# Side-chain replacements in a minibinder against an invasion associated locus B family protein

This site on an invasion associated locus B family protein from Rhizobiaceae poses a mixed chemical problem. It consists mostly of loops, in which acidic side chains and exposed backbone lie beside prolines and other nonpolar groups. A binder has to cover the nonpolar surface while compensating any polar groups it removes from water.

Target sequence: MPVSRLIIALVALFYNTAPAFSADCVKWKAEVWDVEGGRAMTAHICQPAKGNDREALLYVQCGEPGKLVLNYDDGGRGDPPGGNPEWNGPAVISTGDQSQEETLSYQAMDGILFLPFGSDSAVLAMLKSGSQITVAPKDAAFKTVSFPLSGSTAALSKLIASCARN

The starting minibinder has 71 residues: MRRRSRSREDRDDRYRDYYERQRRVLLENGIDTSEFDQLYKEYQKYKDRHPLSKFIREMREMLKRFFREQQ

Co-folded model of the target and the binder:
């Protein structure tokens, strides 16, 4: 029966690598993702899928020098508002009793919203404070999602260090 | 359910989702999808020979033309 145990172990290893789609949406992580054109260090958090929706994601990657990019996937269909693939519009980002209105841009390739921001931005400070952060686009095409902030400071620090080496 | 891309199959799913979203927009605006569908079929047929950036660029330019014609 050693072959049977080896086959089971190999299948278990494949299943274990398959859980790369994460249901663990409690704590921020920083890890390298495969993206178009290479690999990108990504600080990220999720919310589990609900009903017919996909998992929601909030993630940050390096942008232009001195900048980061916040990416928000509400887990929905990702359709561009009014059919405009170059849409942008207001969203309220909030933590605790603090809020900031930002203009988010639609990213057609992934059907998500994005926001470049600098290290002196209120957005960076909000990502590192409080217990959760809420992204609330004003357009009805996108949902409001709240994400936990546990582990965000450590994950963002690892990301920022990665951006400096590039 | 978006997967982080770790394989060619994950990338293909991402681009199928992109195509389907944009196609839905065209249909909702009453725009003929034949030319757009032809471009996607060419991608599927020749994806090992063509960089994805070419496919996305061509689709984006086609969508810009259709959107301009709506105005």
């Amino acid at each position: 029966m050693p072959v049977s145990r080896l086959i089971i172990a190999l299948v278990a290893l494949f299943y274990n690598t398959a859980p790369a789609f994460s249901a663990d949406c409690v704590k921020w992580k920083a890890e390298v993702w495969d993206v178009e054109g290479g690999r990108a260090m990504t600080a990220h958090i999720c919310q589990p899928a609900k009903g017919n929706d996909r998992e929601a994601l909030l993630y940050v990657q390096c942008g232009e020098p001195g900048k980061l990019v916040l990416n928000y996937d509400d887990g929905g269909r990702g359709d561009p508002p009014g059919g405009n693939p170059e849409w942008n519009g207001p969203a309220v980002i909030s933590t605790g009793d603090q809020s900031q209105e930002e203009t988010l841009s639609y990213q057609a390739m992934d059907g998500i919203l994005f926001l470049p921001f600098g290290s002196d931005s209120a957005v960076l400070a909000m990502l590192k404070s409080g217990s959760q952060i809420t992204v609330a686009p004003k357009d009805a095409a996108f949902k409001t999602v709240s994400f936990p902030l546990s582990g965000s400071t450590a994950a963002l620090s690892k990301l920022i260090a990665s951006c400096a080496r590039n | 359910m978006r997967r982080r891309s770790r394989s060619r199959e994950d990338r293909d799913d991402r681009y199928r989702d992109y195509y389907e979203r944009q196609r839905r927009v065209l249909l909702e605006n009453g725009i003929d999808t034949s030319e757009f569908d032809q471009l996607y079929k060419e991608y599927q047929k020749y994806k090992d020979r063509h960089p994805l950036s070419k496919f996305i660029r061509e689709m984006r330019e086609m969508l810009k033309r259709f959107f301009r014609e709506q105005q």

All structures and binding outcomes here are computed, so experiments might show something different.

## 1. R3H and Q22F

The R3H/Q22F mutant is predicted to bind tighter than the starting design. In the binder's first helix, Gln22 only grazes target Tyr106 and Ala108, whereas Phe22 packs against both and against Pro80 and Pro85. An aromatic ring plausibly suits this nonpolar patch, although its effect is not separated from that of His3, which brushes target Trp33. Binder Arg21 also gains a hydrogen bond to target Tyr106. This mutant becomes the working design.

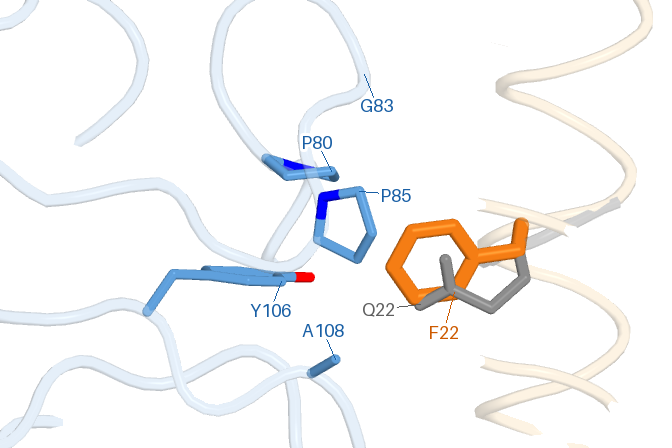
Q22F beside target Pro80, Pro85, Tyr106 and Ala108, with the old side chain gray, the new one orange and target residues blue. Here and below, any dashes link polar atoms that lie close in one sampled model; the discussion ignores those that don't recur across predictions.

## 2. R14M, E28D and L52A

On this prediction, R14M, E28D and L52A would make binding far weaker. In the working design, Arg14 and Glu28 form salt bridges with target Asp110 and Arg77, respectively. Methionine lacks charge and aspartate has less reach, so both pairings may suffer, but the mutant has no reliable modelled placement to confirm this. It is discarded.

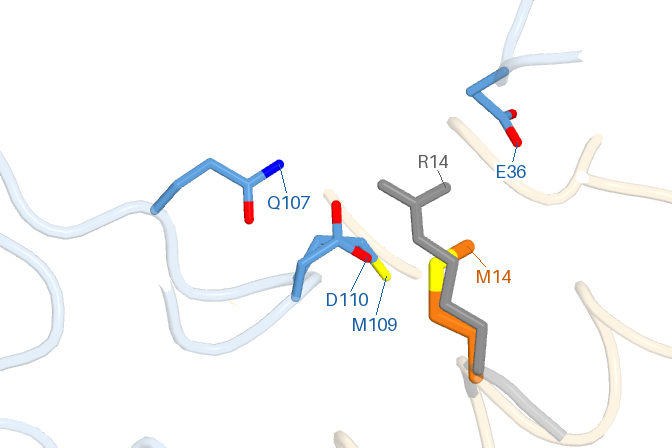
R14M near target Met109 and Asp110.

## 3. R11L, Y18F and R60E

Should the binder carry R11L, Y18F and R60E, its predicted affinity rises. Phe18 keeps the tyrosine's packing against target Ala108 and Met109, Glu60 makes only glancing contacts, and position 11 has no stable partner before or after. The contacts do not clearly explain the gain. All three replacements are kept.

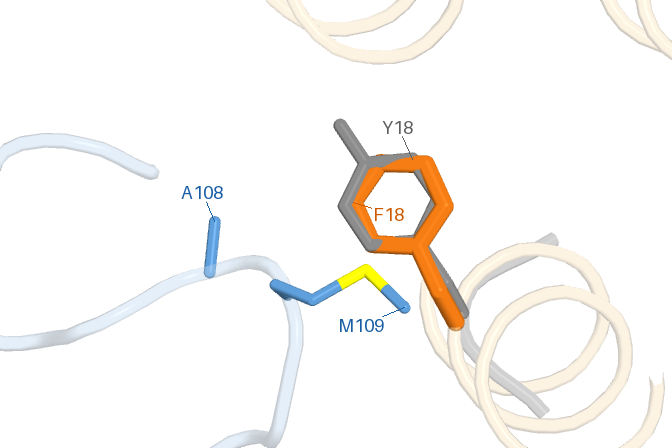
Y18F beside target Ala108 and Met109.

## 4. S7K, S53T and K64M

Given S7K, S53T and K64M, the mutant is expected to fall short of the working design in binding. Lys7 gains a salt bridge to target Glu31, and Thr53 packs against target Glu36. However, Met64 cannot keep the lysine's bridge to target Glu86, and the binder shifts, losing the pairing of its Glu28 with target Arg77. These losses may outweigh the gains, and nothing is carried forward.

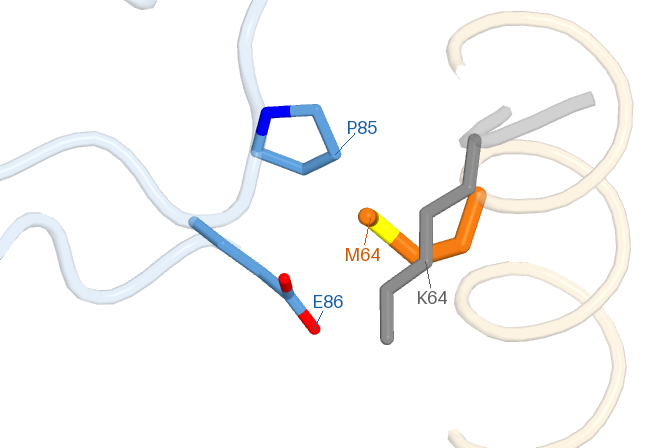
K64M beside target Pro85 and Glu86.

## 5. R4F, Y15L, R24E and S53Y

The R4F/Y15L/R24E/S53Y mutant is predicted to bind far more weakly than the working design, which stands. No dependable bound structure emerges. Possible causes are that Glu24 puts a negative charge where arginine pairs with target Asp79, and that Leu15 cannot make the tyrosine's hydrogen bond to target Glu36.

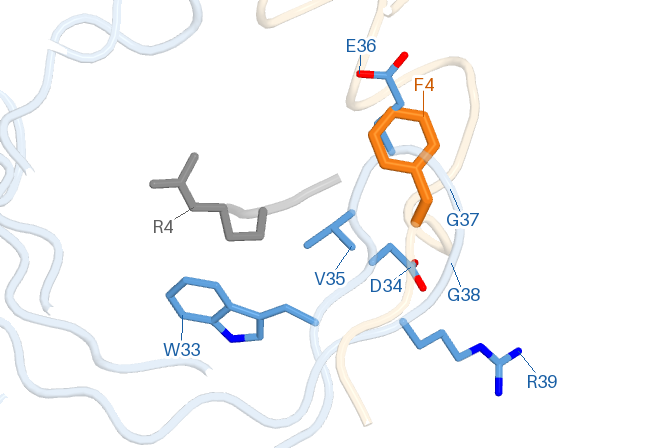
R4F near target Trp33 and Asp34, with the mutant laid onto the earlier design's pose.

## 6. S5G and L52M

As modelled, S5G and L52M would strengthen binding. Gly5 preserves a backbone hydrogen bond with target Asp34, and Met52, like leucine, only skims target Glu36, against which binder Ser53 now packs. These small differences leave the gain largely unexplained. Both replacements join the working design.

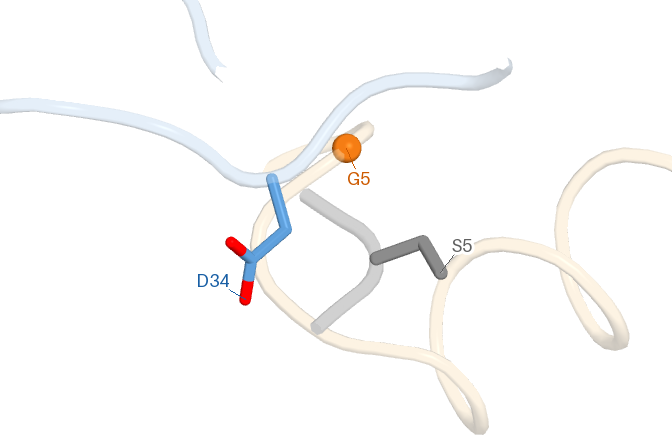
S5G beside target Asp34.

## 7. R4T and F67Y

Should the binder carry R4T and F67Y, its computed affinity holds roughly steady. Tyr67 covers target Gly83, Asn84 and Pro85 as phenylalanine does. Thr4 gives up the arginine's salt bridges to target Asp73 and Asp110 and the binder shifts, suggesting that those bridges contribute little or are compensated. Neither replacement is kept.

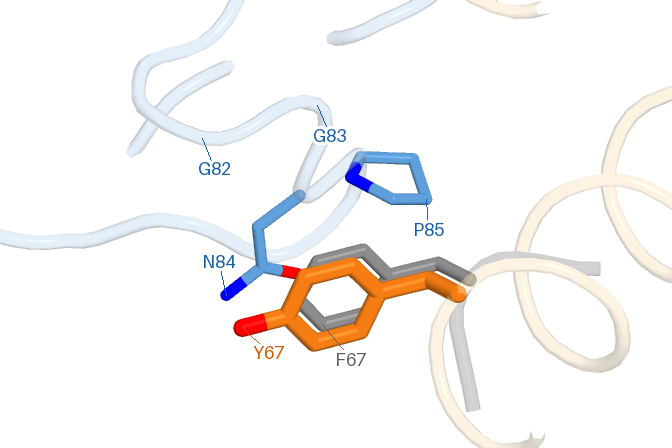
F67Y beside target Gly83, Asn84 and Pro85.

## 8. H3R, R6G, V25I and N29K

Given H3R, R6G, V25I and N29K, the mutant is expected to far surpass the working design in binding. The restored Arg3 forms a salt bridge with target Glu55 while retaining contact with Leu57, and Gly6 makes a backbone hydrogen bond with target Asp34. Ile25 packs against target Asp79, and Lys29, unlike asparagine, reaches the backbone of target Gly82 with a hydrogen bond. Any of these may contribute, and all four replacements are carried forward.

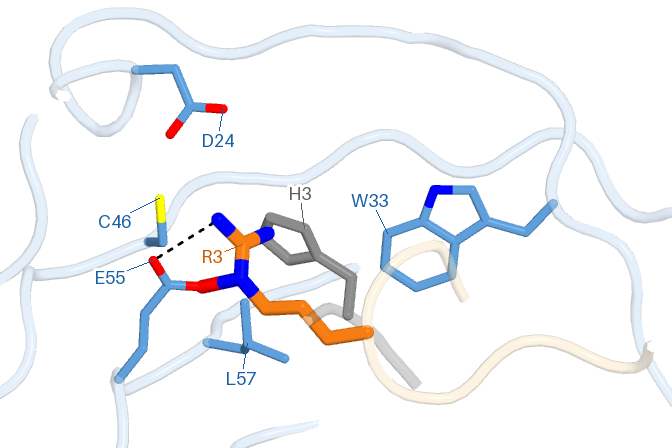
H3R near target Trp33, Glu55 and Leu57.

## 9. S7D and F18Y

The S7D/F18Y mutant and the working design are predicted to bind about equally. Either ring at binder position 18 rests on target Ala108 and Met109, so the hydroxyl appears to matter little. Asp7, like serine, only brushes target Asp34. The working design is unchanged.

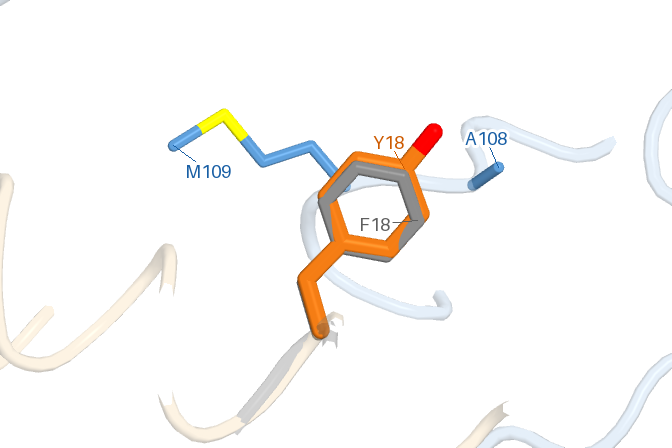
F18Y beside target Ala108 and Met109.

## 10. F18Y, R21H, F22L and R24A

On this prediction, F18Y, R21H, F22L and R24A would weaken binding greatly. The mutant cannot be placed with confidence and is dropped. In the working design, Arg21 hydrogen bonds to target Tyr106 and the backbone of Gly78, Ala108 and Met109, a network that histidine is probably too short to span. The binder also loses its ring at position 22 and its charge at 24, so no single cause can be assigned.

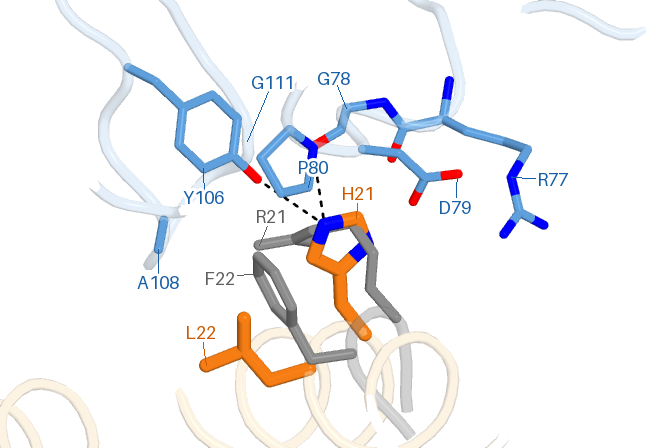
R21H and F22L near target Gly78, Pro80, Tyr106 and Ala108.

## 11. Y15H and M52I

With Y15H and M52I, the binder's predicted affinity falls. His15 still meets target Met109, but Ile52 loses the methionine's contact with target Glu36, and binder Arg3 no longer packs against target Leu57. The smaller, more polar histidine may also cover Met109 less well. Neither replacement is retained.

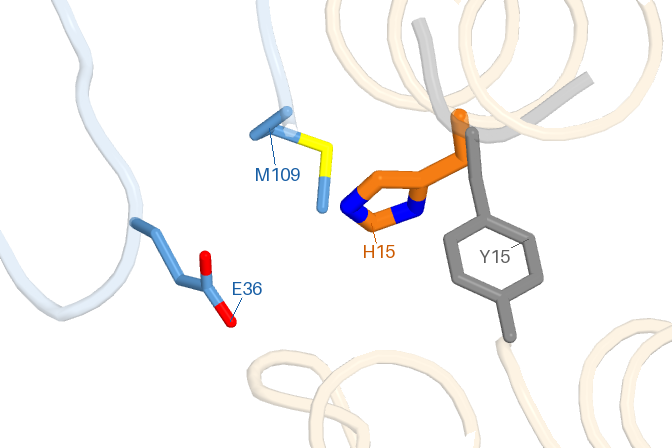
Y15H near target Glu36 and Met109.

## 12. R24Q and L63F

Given R24Q and L63F, binding is expected to fall far short of the working design's. Neutral Gln24 loses the salt bridge to target Asp79, and binder Arg21 loses its hydrogen bond to target Gly78. Phe63 maintains contact with target Pro85, making position 24 the likelier cause, though the added bulk could also matter. The mutant is set aside.

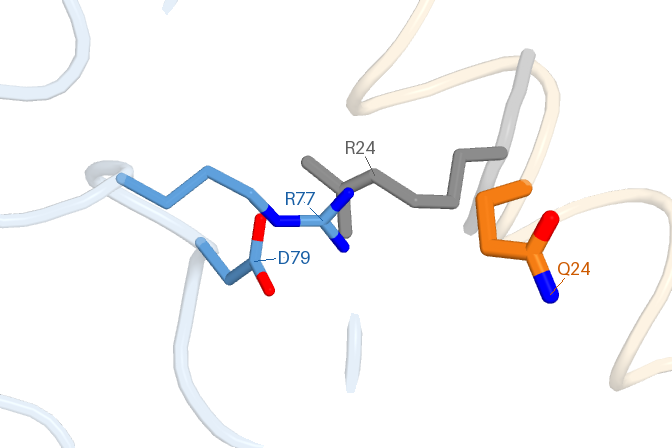
R24Q beside target Arg77 and Asp79.

## 13. L11F, R14Q and R24K

The L11F/R14Q/R24K mutant is predicted to bind more weakly than the working design. Phe11 adds contact with target Val35, but Gln14 loses the bridge to target Asp110. Lys24 stays near target Arg77 without pairing with Asp79, suggesting that arginine's reach and geometry matter as well as its charge. None is kept.

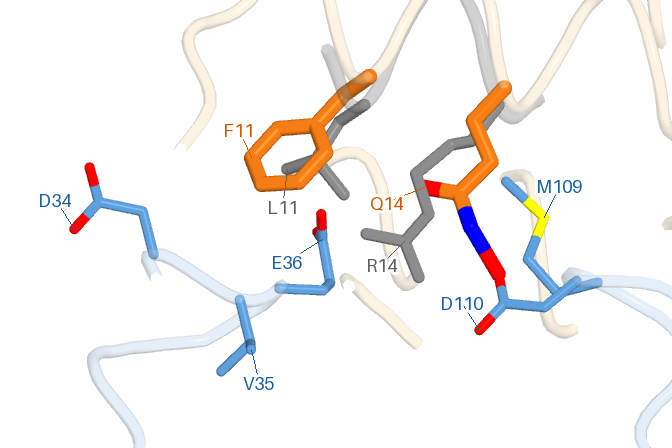
L11F and R14Q near target Val35, Glu36, Met109 and Asp110.

## 14. R4Y, S7T, F22Y and M52I

As modelled, R4Y, S7T, F22Y and M52I would leave binding about the same. The binder shifts, with Tyr22 still against target Pro80, Pro85 and Tyr106 and now hydrogen bonded to the Gly83 backbone. Ile52 contacts target Glu36, while Tyr4 and Thr7 have no lasting partners. A second aromatic residue thus seems tolerated at position 22, but the working design stays.

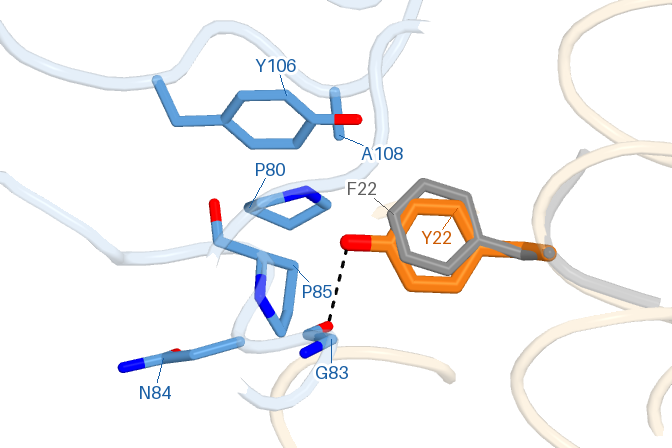
F22Y beside target Pro80, Gly83, Pro85 and Tyr106.

## 15. M1G, S7H, R14D and L63M

Should the binder carry M1G, S7H, R14D and L63M, its computed affinity falls sharply. Asp14 sets a negative charge beside target Asp110 in place of a salt bridge. That repulsion is the likeliest cause, since Gly1 and His7 make no stable contact and Met63 still meets target Pro85. The mutant is discarded.

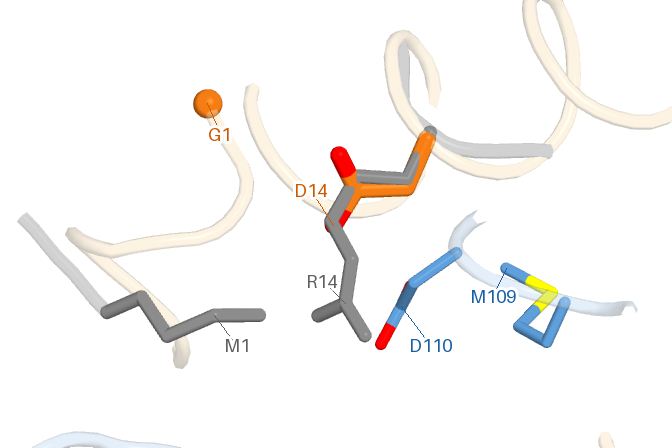
M1G and R14D with target Met109 and Asp110, the old binder laid onto the new pose.

## 16. R3H and F22L

Given R3H and F22L, the mutant is expected to bind far less well than the working design. His3 exchanges target Glu55 and Leu57 for Trp33. Leu22 only grazes target Ala108, leaving the proline and tyrosine patch, and binder Gly6 and Arg21 lose hydrogen bonds to target Asp34 and Tyr106, respectively. Both replacements may contribute, and neither is kept.

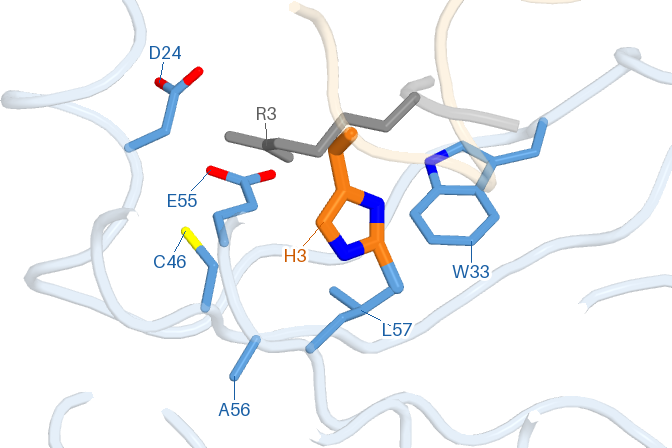
R3H near target Trp33, Glu55 and Leu57.

## What the predictions favor

The best design is mutant 8, predicted to bind far better than the start, with a confidently modelled interface. It carries S5G, R6G, R11L, Y18F, Q22F, V25I, N29K, L52M and R60E.

Final sequence: MRRRGGSREDLDDRYRDFYERFRRILLEKGIDTSEFDQLYKEYQKYKDRHPMSKFIREMEEMLKRFFREQQ

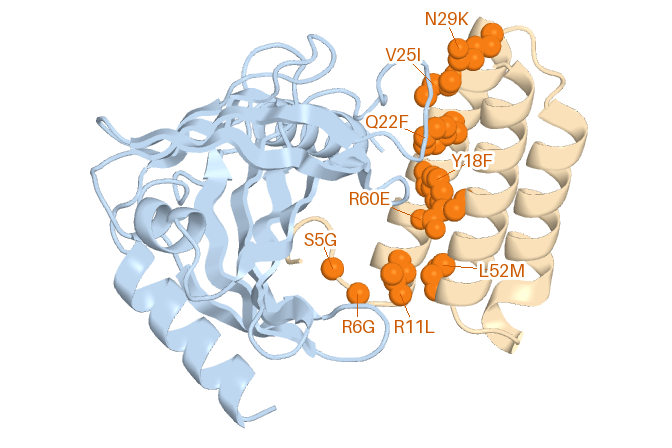
The final complex, with the target pale blue, the binder pale orange and side chains that differ from the start as orange spheres.

Because every mutant combines replacements, preferences at single positions are inferences. The predictions favor a first helix that lays aromatic rings on the target's nonpolar surface: phenylalanine or tyrosine at position 22 against target Pro80, Pro85 and Tyr106, either ring at 18 against Ala108 and Met109, and tyrosine at 15 against Met109. Around these, they favor binder Arg14 and Arg24 paired with target Asp110 and Asp79, and binder Arg21 hydrogen bonded to the loop backbone.

At the edges, the favored design pairs Arg3 with target Glu55 and uses Gly6 and Lys29 to engage target backbone. Its third helix covers target Pro85 with Leu63 and Phe67 and places Lys64 and Arg68 by target Glu86. The changes to avoid are those that accompany weaker predicted binding: neutral or acidic residues at binder positions 14 and 24, even lysine at 24, leucine at 22 and, less certainly, smaller side chains at 15 and 21 or loss of the charge at 64.